# A nanobody against a Fusarium Kp4 domain protein

The target was a killer toxin Kp4 domain-containing protein from Fusarium, and the binder was a nanobody (VHH). All structures and outcomes described here were computed, not measured.

Target sequence: MQITTIVATALLAAGQAVAGINCKGSSQCAGGINGAYLSSLVNLAQYVDPNRWYKNGEHIVCADRLCAFLQNTGGMPGSSIRPLLRELENHGCNKCGSIPVFFPDDNDEKSHGILTANYVLNPKCSWAVC

Starting design: QVQLVESGGGLVQAGGSLRLSCAASGLIFSDYWMGWFRQAPGKEREFVAAISIGGTPNYADSVKGRFTISRDNSKNTQYLQMNSLKPEDTAVYYCAAFRPYTSRGSRPRMYWGQGTQVTVSS

Structure prediction before any mutation:
């Protein structure tokens, strides 16, 4: 019996009230990702090229089947990726989660989009910057 | 107050060239990525080009090899040189300034100009 479900539920409630961050993701986040955590992505993100512009859906960093990528944005520079992932980690997300790209000053995901860490079936890279 | 003012748009024949400028005021220009986006009627605004704080350019695939973005920090101005223009490049072009999140407490900011029309006739 896994206890992680109770912890994830409590963290989700707290995070959404304060900052627009959530720890939600695919149903595969718990069972479909082996050996990788959000901290794995934060560590790999130190090697992201700060001068690269990333598009929506482009896999930025992946560990196992956990990847970071943008959704519903106009794009974001590489220099923003690790700080945003760090904010997800600091919020208490374990594996999956999403953060508005203009966090904390403008948390309107519908207007500006998100950076998400989530399960992907076919990661573009393995334990690396893609 | 931040202002981004585009200039250099207009009507041009296919195969021609235009140079857009965007003068920025009310911000510390060297703290910002600069960029260009465009919006054609009935379509969503799309990325065209961006230039990093350190001067590294990035381009959409549709304009790579034809467009060149540059910046002059001494003039608080960025430029988009558009060569080999096609009718598909017809759109309102928007200047953008983006300050990324940093661990030093800088908050992300994005500012937009009012846009300049570029029309490429066949």
């Amino acid at each position: 019996m896994q206890i992680t479900t109770i912890v994830a539920t409590a963290l989700l409630a707290a995070g959404q009230a304060v900052a627009g961050i959530n720890c939600k993701g695919s149903s595969q986040c718990a069972g479909g990702i082996n050996g990788a955590y959000l901290s794995s992505l934060v560590n790999l993100a130190q090697y992201v090229d700060p001068n690269r512009w990333y598009k929506n859906g482009e896999h930025i960093v992946c560990a196992d089947r956990l990847c970071a990528f943008l959704q519903n944005t106009g794009g974001m520079p590489g220099s923003s990726i690790r700080p945003l992932l760090r904010e997800l980690e600091n919020h208490g997300c374990n594996k999956c989660g999403s953060i508005p790209v203009f966090f904390p000053d403008d948390n309107d995901e519908k207007s500006h989009g998100i950076l998400t860490a989530n399960y992907v079936l076919n990661p573009k890279c393995s334990w690396a910057v893609c | 107050q931040v202002q981004l003012v585009e200039s250099g748009g207009g009507l041009v024949q296919a195969g021609g060239s235009l140079r857009l400028s965007c003068a920025a005021s009310g911000l510390i220009f060297s703290d910002y990525w600069m960029g260009w986006f465009r919006q054609a009627p009935g379509k969503e605004r799309e990325f065209v080009a961006a230039i990093s704080i350190g001067g590294t350019p990035n381009y959409a695939d549709s304009v790579k090899g034809r467009f060149t973005i540059s910046r002059d920090n001494s003039k608080n101005t960025q430029y988009l040189q558009m060569n080999s223009l096609k009718p598909e490049d017809t759109a309102v072009y928007y200047c953008a300034a983006f300050r990324p999140y940093t661990s030093r407490g800088s908050r992300p900011r994005m500012y937009w100009g009012q846009g300049t029309q570029v029309t490429v006739s066949s």

Numbering runs sequentially along each chain and follows no antibody scheme.

The starting design met target N51 and W53 with W33 of CDR1, F47 of the framework and several CDR2 residues, among which S52 and N58 supplied hydrogen bonds. In CDR3, F98, P108 and M110 gathered around target F102, while Y101 reached target P83 and E87 on a helix. Binder R107 and R109 both formed salt bridges with target D105.

1. The replacements T56Y, R107H and P108I together came out ahead of the starting design in the prediction, and the variant became the running best. Y56 lay against target N51, as threonine had. H107 gave up the salt bridge to target D105, and I108 lost proline's contact with target F102, which binder R109 now reached. These contacts did not readily explain the gain.

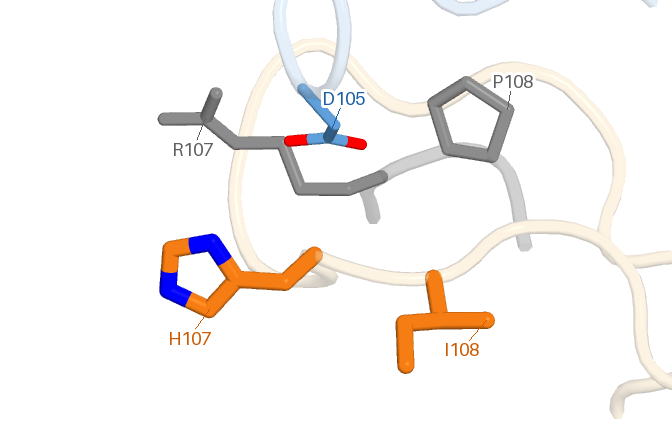
R107H and P108I near target D105, with the old binder laid onto the new pose, old side chains in gray, new ones in orange and the target in blue. Throughout, dashed lines are the polar contacts of just the one model drawn; the discussion ignores those that don't recur across predictions.

2. With S52V, T102K and G105N, the design was far inferior to the running best by the score and was set aside. No reliable pose emerged. Binder T102 and G105 had only grazed the target, whereas S52 had hydrogen-bonded to target N51. Valine has no hydroxyl for that bond, which made it the likeliest cause.

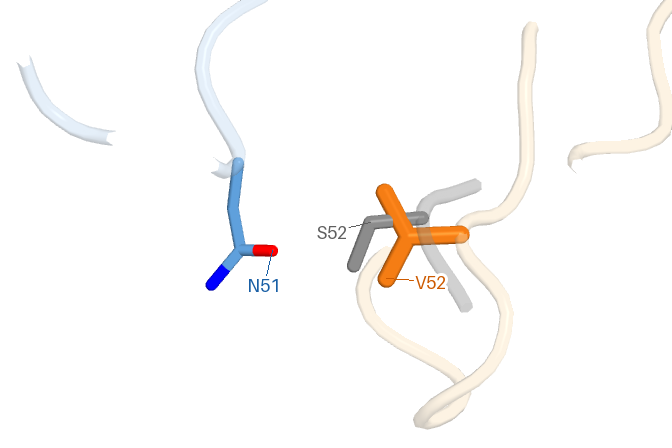
S52V beside target N51.

3. Y101Q, T102K and G105Y were expected to reduce affinity and were not kept. Y101 had rested along target S80, P83, L84 and E87, with hydrogen bonds to S80 and E87. The smaller glutamine only brushed this surface, and neither K102 nor Y105 found a steady partner. Poorer coverage of the helix probably accounted for the decline.

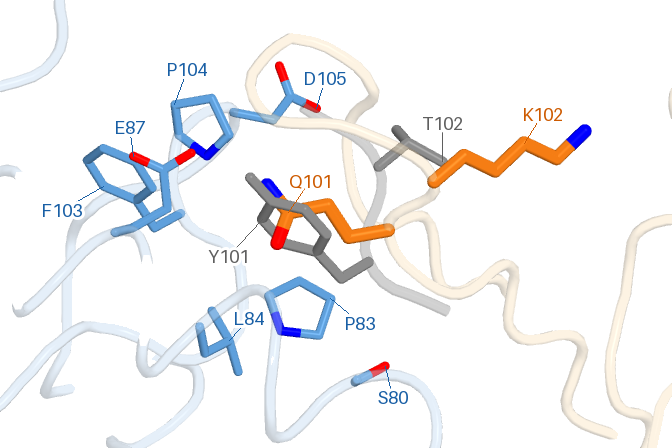
Y101Q and T102K with target S80, P83, L84, E87 and F103 to D105.

4. A step combining Y101R, S106K and R109Y came out behind in the prediction, leaving the running best unchanged. R101 stayed on the helix and formed a salt bridge with target E87, but K106 made no lasting contact. Y109 lost arginine's salt bridge to target D105 and its contact with target F102, which may have mattered in this setting.

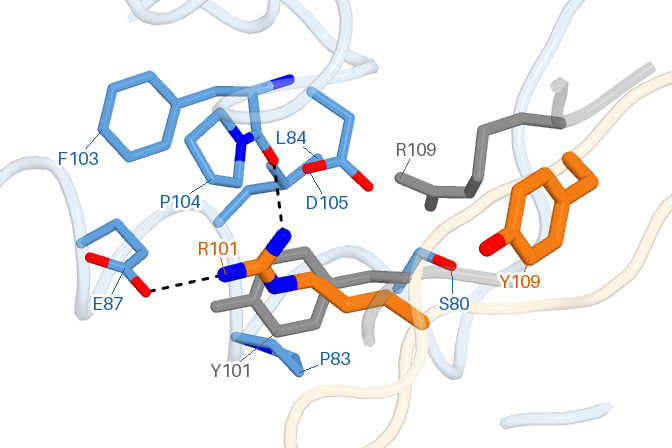
Y101R and R109Y with target residues including S80, P83, E87, F103 and D105.

5. W33F, N58D and Y101R were expected to reduce affinity greatly and were dropped. The binder could not be placed with confidence. W33 had covered target N51, W53 and P77, and N58 had hydrogen-bonded to the target backbone. Since R101 had allowed a pose in step 4, suspicion fell on the smaller ring at 33 and on aspartate, which lacks asparagine's hydrogen-bond donor.

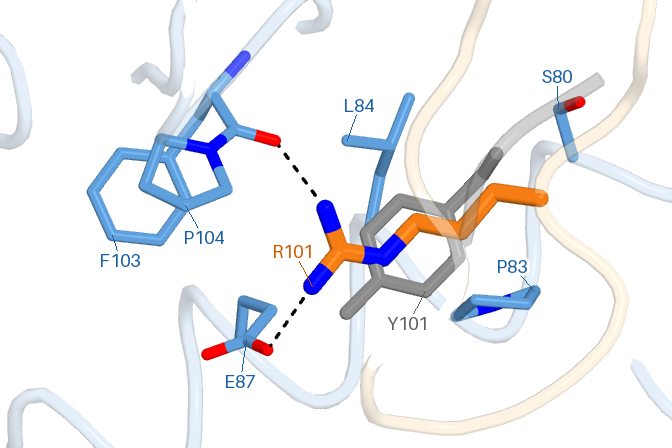
Y101R with target S80, P83, L84, E87, F103 and P104.

6. The variant carrying S52N, N58Q and R109N fell far behind in the prediction and was discarded. It had no dependable pose. Lengthening both CDR2 side chains may have misaligned their hydrogen bonds around target N51 and W53, even though both stayed polar. The charge that had paired with target D105 was also gone.

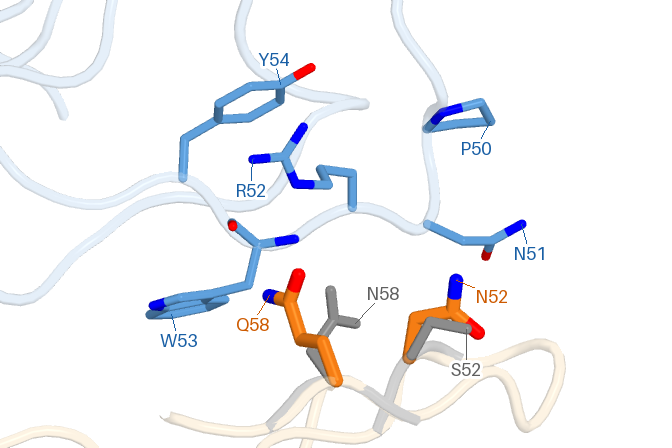
N58Q and S52N beside target P50 to Y54, with the variant laid onto the earlier design's pose.

7. Y56I, F98L and Y101R proved superior by the score and were carried forward. I56 kept the contact with target N51, and L98 still met target W53 and P77, though no longer M76 or F102. R101 exchanged tyrosine's broad contact for a salt bridge with target E87. Meanwhile, binder I108 settled against target F102, displacing R109 as a contact, and H107 hydrogen-bonded to target D105. The smaller residue at 98 may have let CDR3 reseat, but no replacement was tested alone.

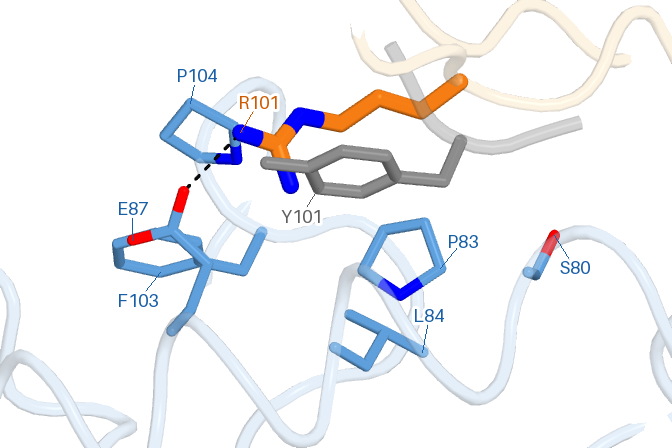
Y101R among target S80, P83, L84, E87, F103 and P104.

8. Restoring starting residues through L98F, H107R and I108P gave a design far inferior by the score, so the running best stood. F98 and P108 both touched target F102, and R107 regained its salt bridge with target D105. However, position 98 lost target W53, and binder R101 no longer lay closely against target E87. The loop as a whole seemed to fit less well.

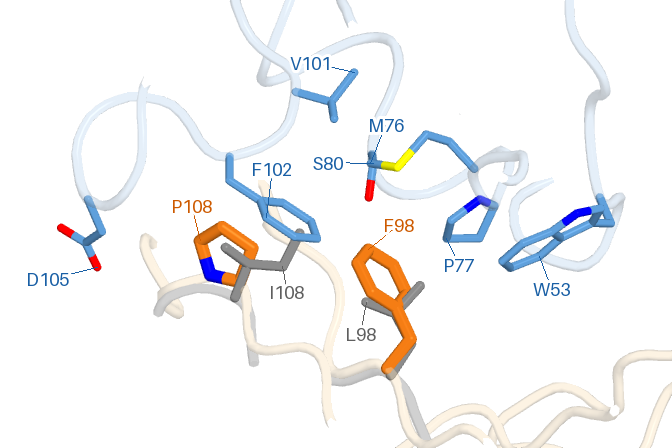
L98F and I108P with target residues including W53, M76, P77 and F102.

9. W33H, N58Q and I108V came out far behind in the prediction and were not retained. No trustworthy pose was found. Histidine offered less surface than tryptophan to the target's N51 to W53 stretch, glutamine lengthened a hydrogen-bonding side chain, and valine shortened the reach toward target M76 and F102. Any of these could have contributed.

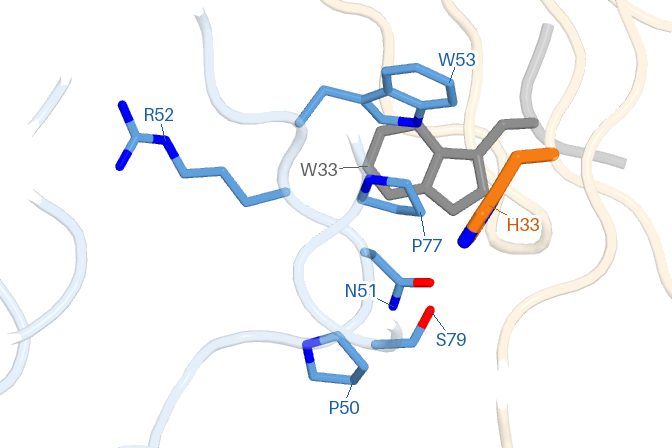
W33H with target P50 to W53, P77 and S79.

10. I56L, L98M and R109Y were together expected to reduce affinity sharply, and the running best was kept. The pose became uncertain. I56 had touched target N51 and L98 had met target W53 and P77, while R109 had only skimmed target D105. Side-chain shape may have mattered, but the contacts did not explain so large a loss.

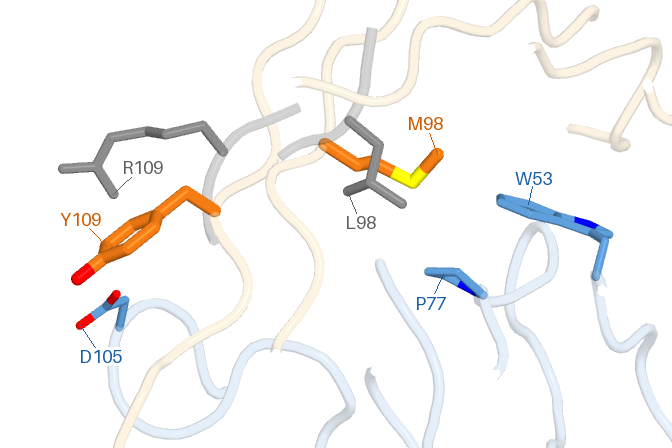
L98M and R109Y with target W53, P77 and D105.

11. S52P, R101L and H107F made the design far inferior by the score and were set aside. Without a reliable pose, only the old contacts offered clues. Nonpolar side chains could not reproduce the hydrogen bonds to target N51 and D105 or the salt bridge to target E87, a plausible reason for the fall.

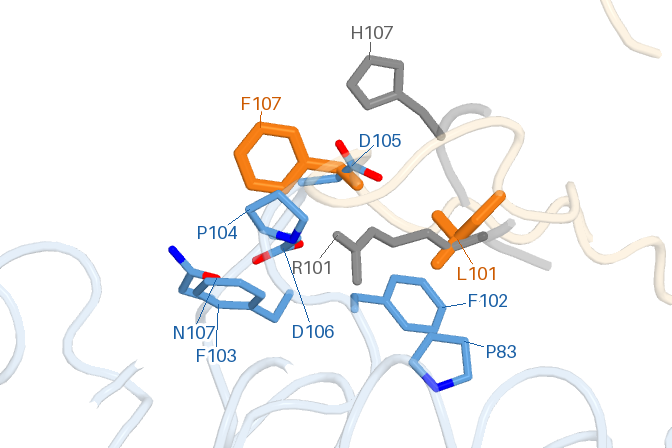
R101L and H107F near target P83 and F102 to N107, with the variant laid onto the earlier design's pose.

12. The step introducing I53W, P57T and I108G finished far behind in the prediction and was not adopted. Binder positions 53 and 57 made little or no contact before or after, although neighboring S52 and N58 lost some packing. I108 had lain against target M76 and F102, whereas glycine scarcely reached F102. Lost hydrophobic surface and a disturbed CDR2 were both possible causes.

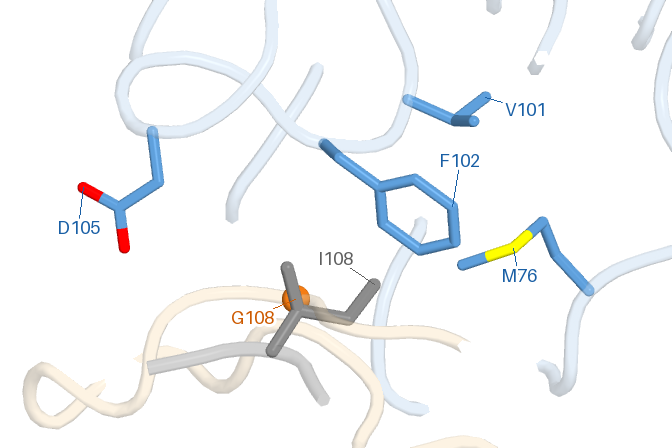
I108G with target M76, V101, F102 and D105.

13. L98F, P100F and I108L were expected to reduce affinity greatly and were dropped. F100 took up contacts with target W53, M76 and P77, leaving F98 at the margin. L108 kept target F102 and gained a backbone hydrogen bond to D105 but lost M76, and binder R101 lost its packing against target E87. The two new rings may have competed for one patch.

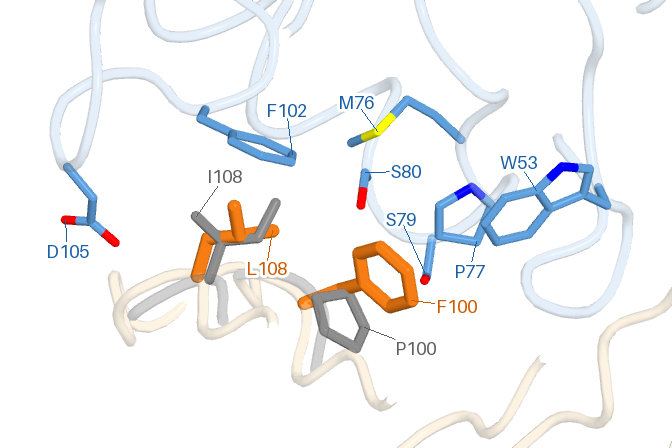
I108L and P100F with target residues including W53, M76, P77, F102 and D105.

14. With I56Y, R101K and R109S, the design came out ahead in the prediction and became the running best. K101 retained the salt bridge to target E87, lay along target S80, P83 and L84, and made a backbone hydrogen bond to S80. Y56 still touched target N51, and S109 gave up only a marginal contact. Lysine thus combined tyrosine's coverage with arginine's charge pairing, the likeliest source of the gain, though it was not isolated.

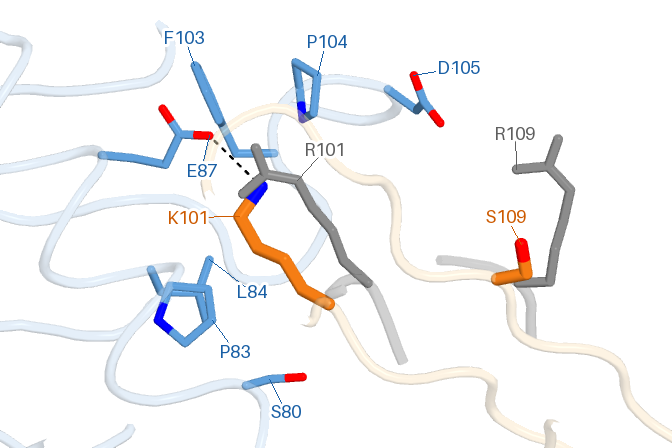
R101K and R109S with target S80, P83, L84, E87 and F103 to D105.

15. Y56T, P100Q and T102Y were far inferior by the score and were not kept. T56 still met target N51, and Y102 only grazed the helix. Q100 gained hydrogen bonds to target S79 and S80, but binder K101 lost its own bond to S80 and its contacts with P83 and L84. Removing the rigid proline may have shifted the neighboring lysine.

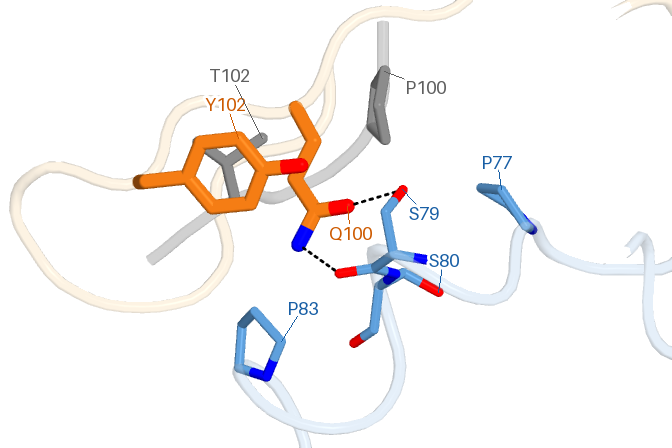
P100Q and T102Y with target P77, S79, S80 and P83.

The best design overall came from step 14 and carried T56Y, F98L, Y101K, R107H, P108I and R109S. It came out far ahead of the start in the prediction, with a confidently modelled interface.

Final design: QVQLVESGGGLVQAGGSLRLSCAASGLIFSDYWMGWFRQAPGKEREFVAAISIGGYPNYADSVKGRFTISRDNSKNTQYLQMNSLKPEDTAVYYCAALRPKTSRGSHISMYWGQGTQVTVSS

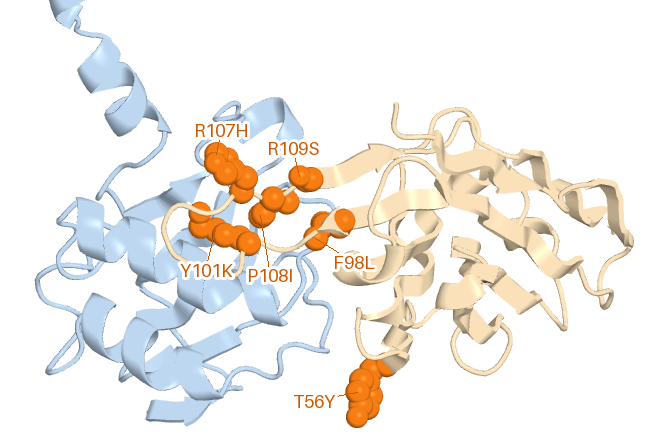
The whole final complex, with the target in pale blue, the binder in pale orange and side chains that differ from the start as orange spheres.

Because replacements always came in groups, the preferences at single positions remained inferences. Around target N51 to W53, the predictions favored the broad ring of binder W33 and the short hydrogen-bonding side chains of S52 and N58, with either tyrosine or isoleucine at 56. For the hydrophobic surface of target W53, M76, P77 and F102, they favored branched aliphatic residues, L98 and I108, supported by M110. On the helix they favored binder K101, whose hydrocarbon stem could cover target P83 and L84 while its charge paired with E87. At target D105, a hydrogen bond from binder H107 appeared sufficient without a salt bridge.

The predictions disfavored combinations that altered binder W33, S52 or N58, replaced P100, or exchanged isoleucine at 108 for another residue, even when new contacts appeared elsewhere.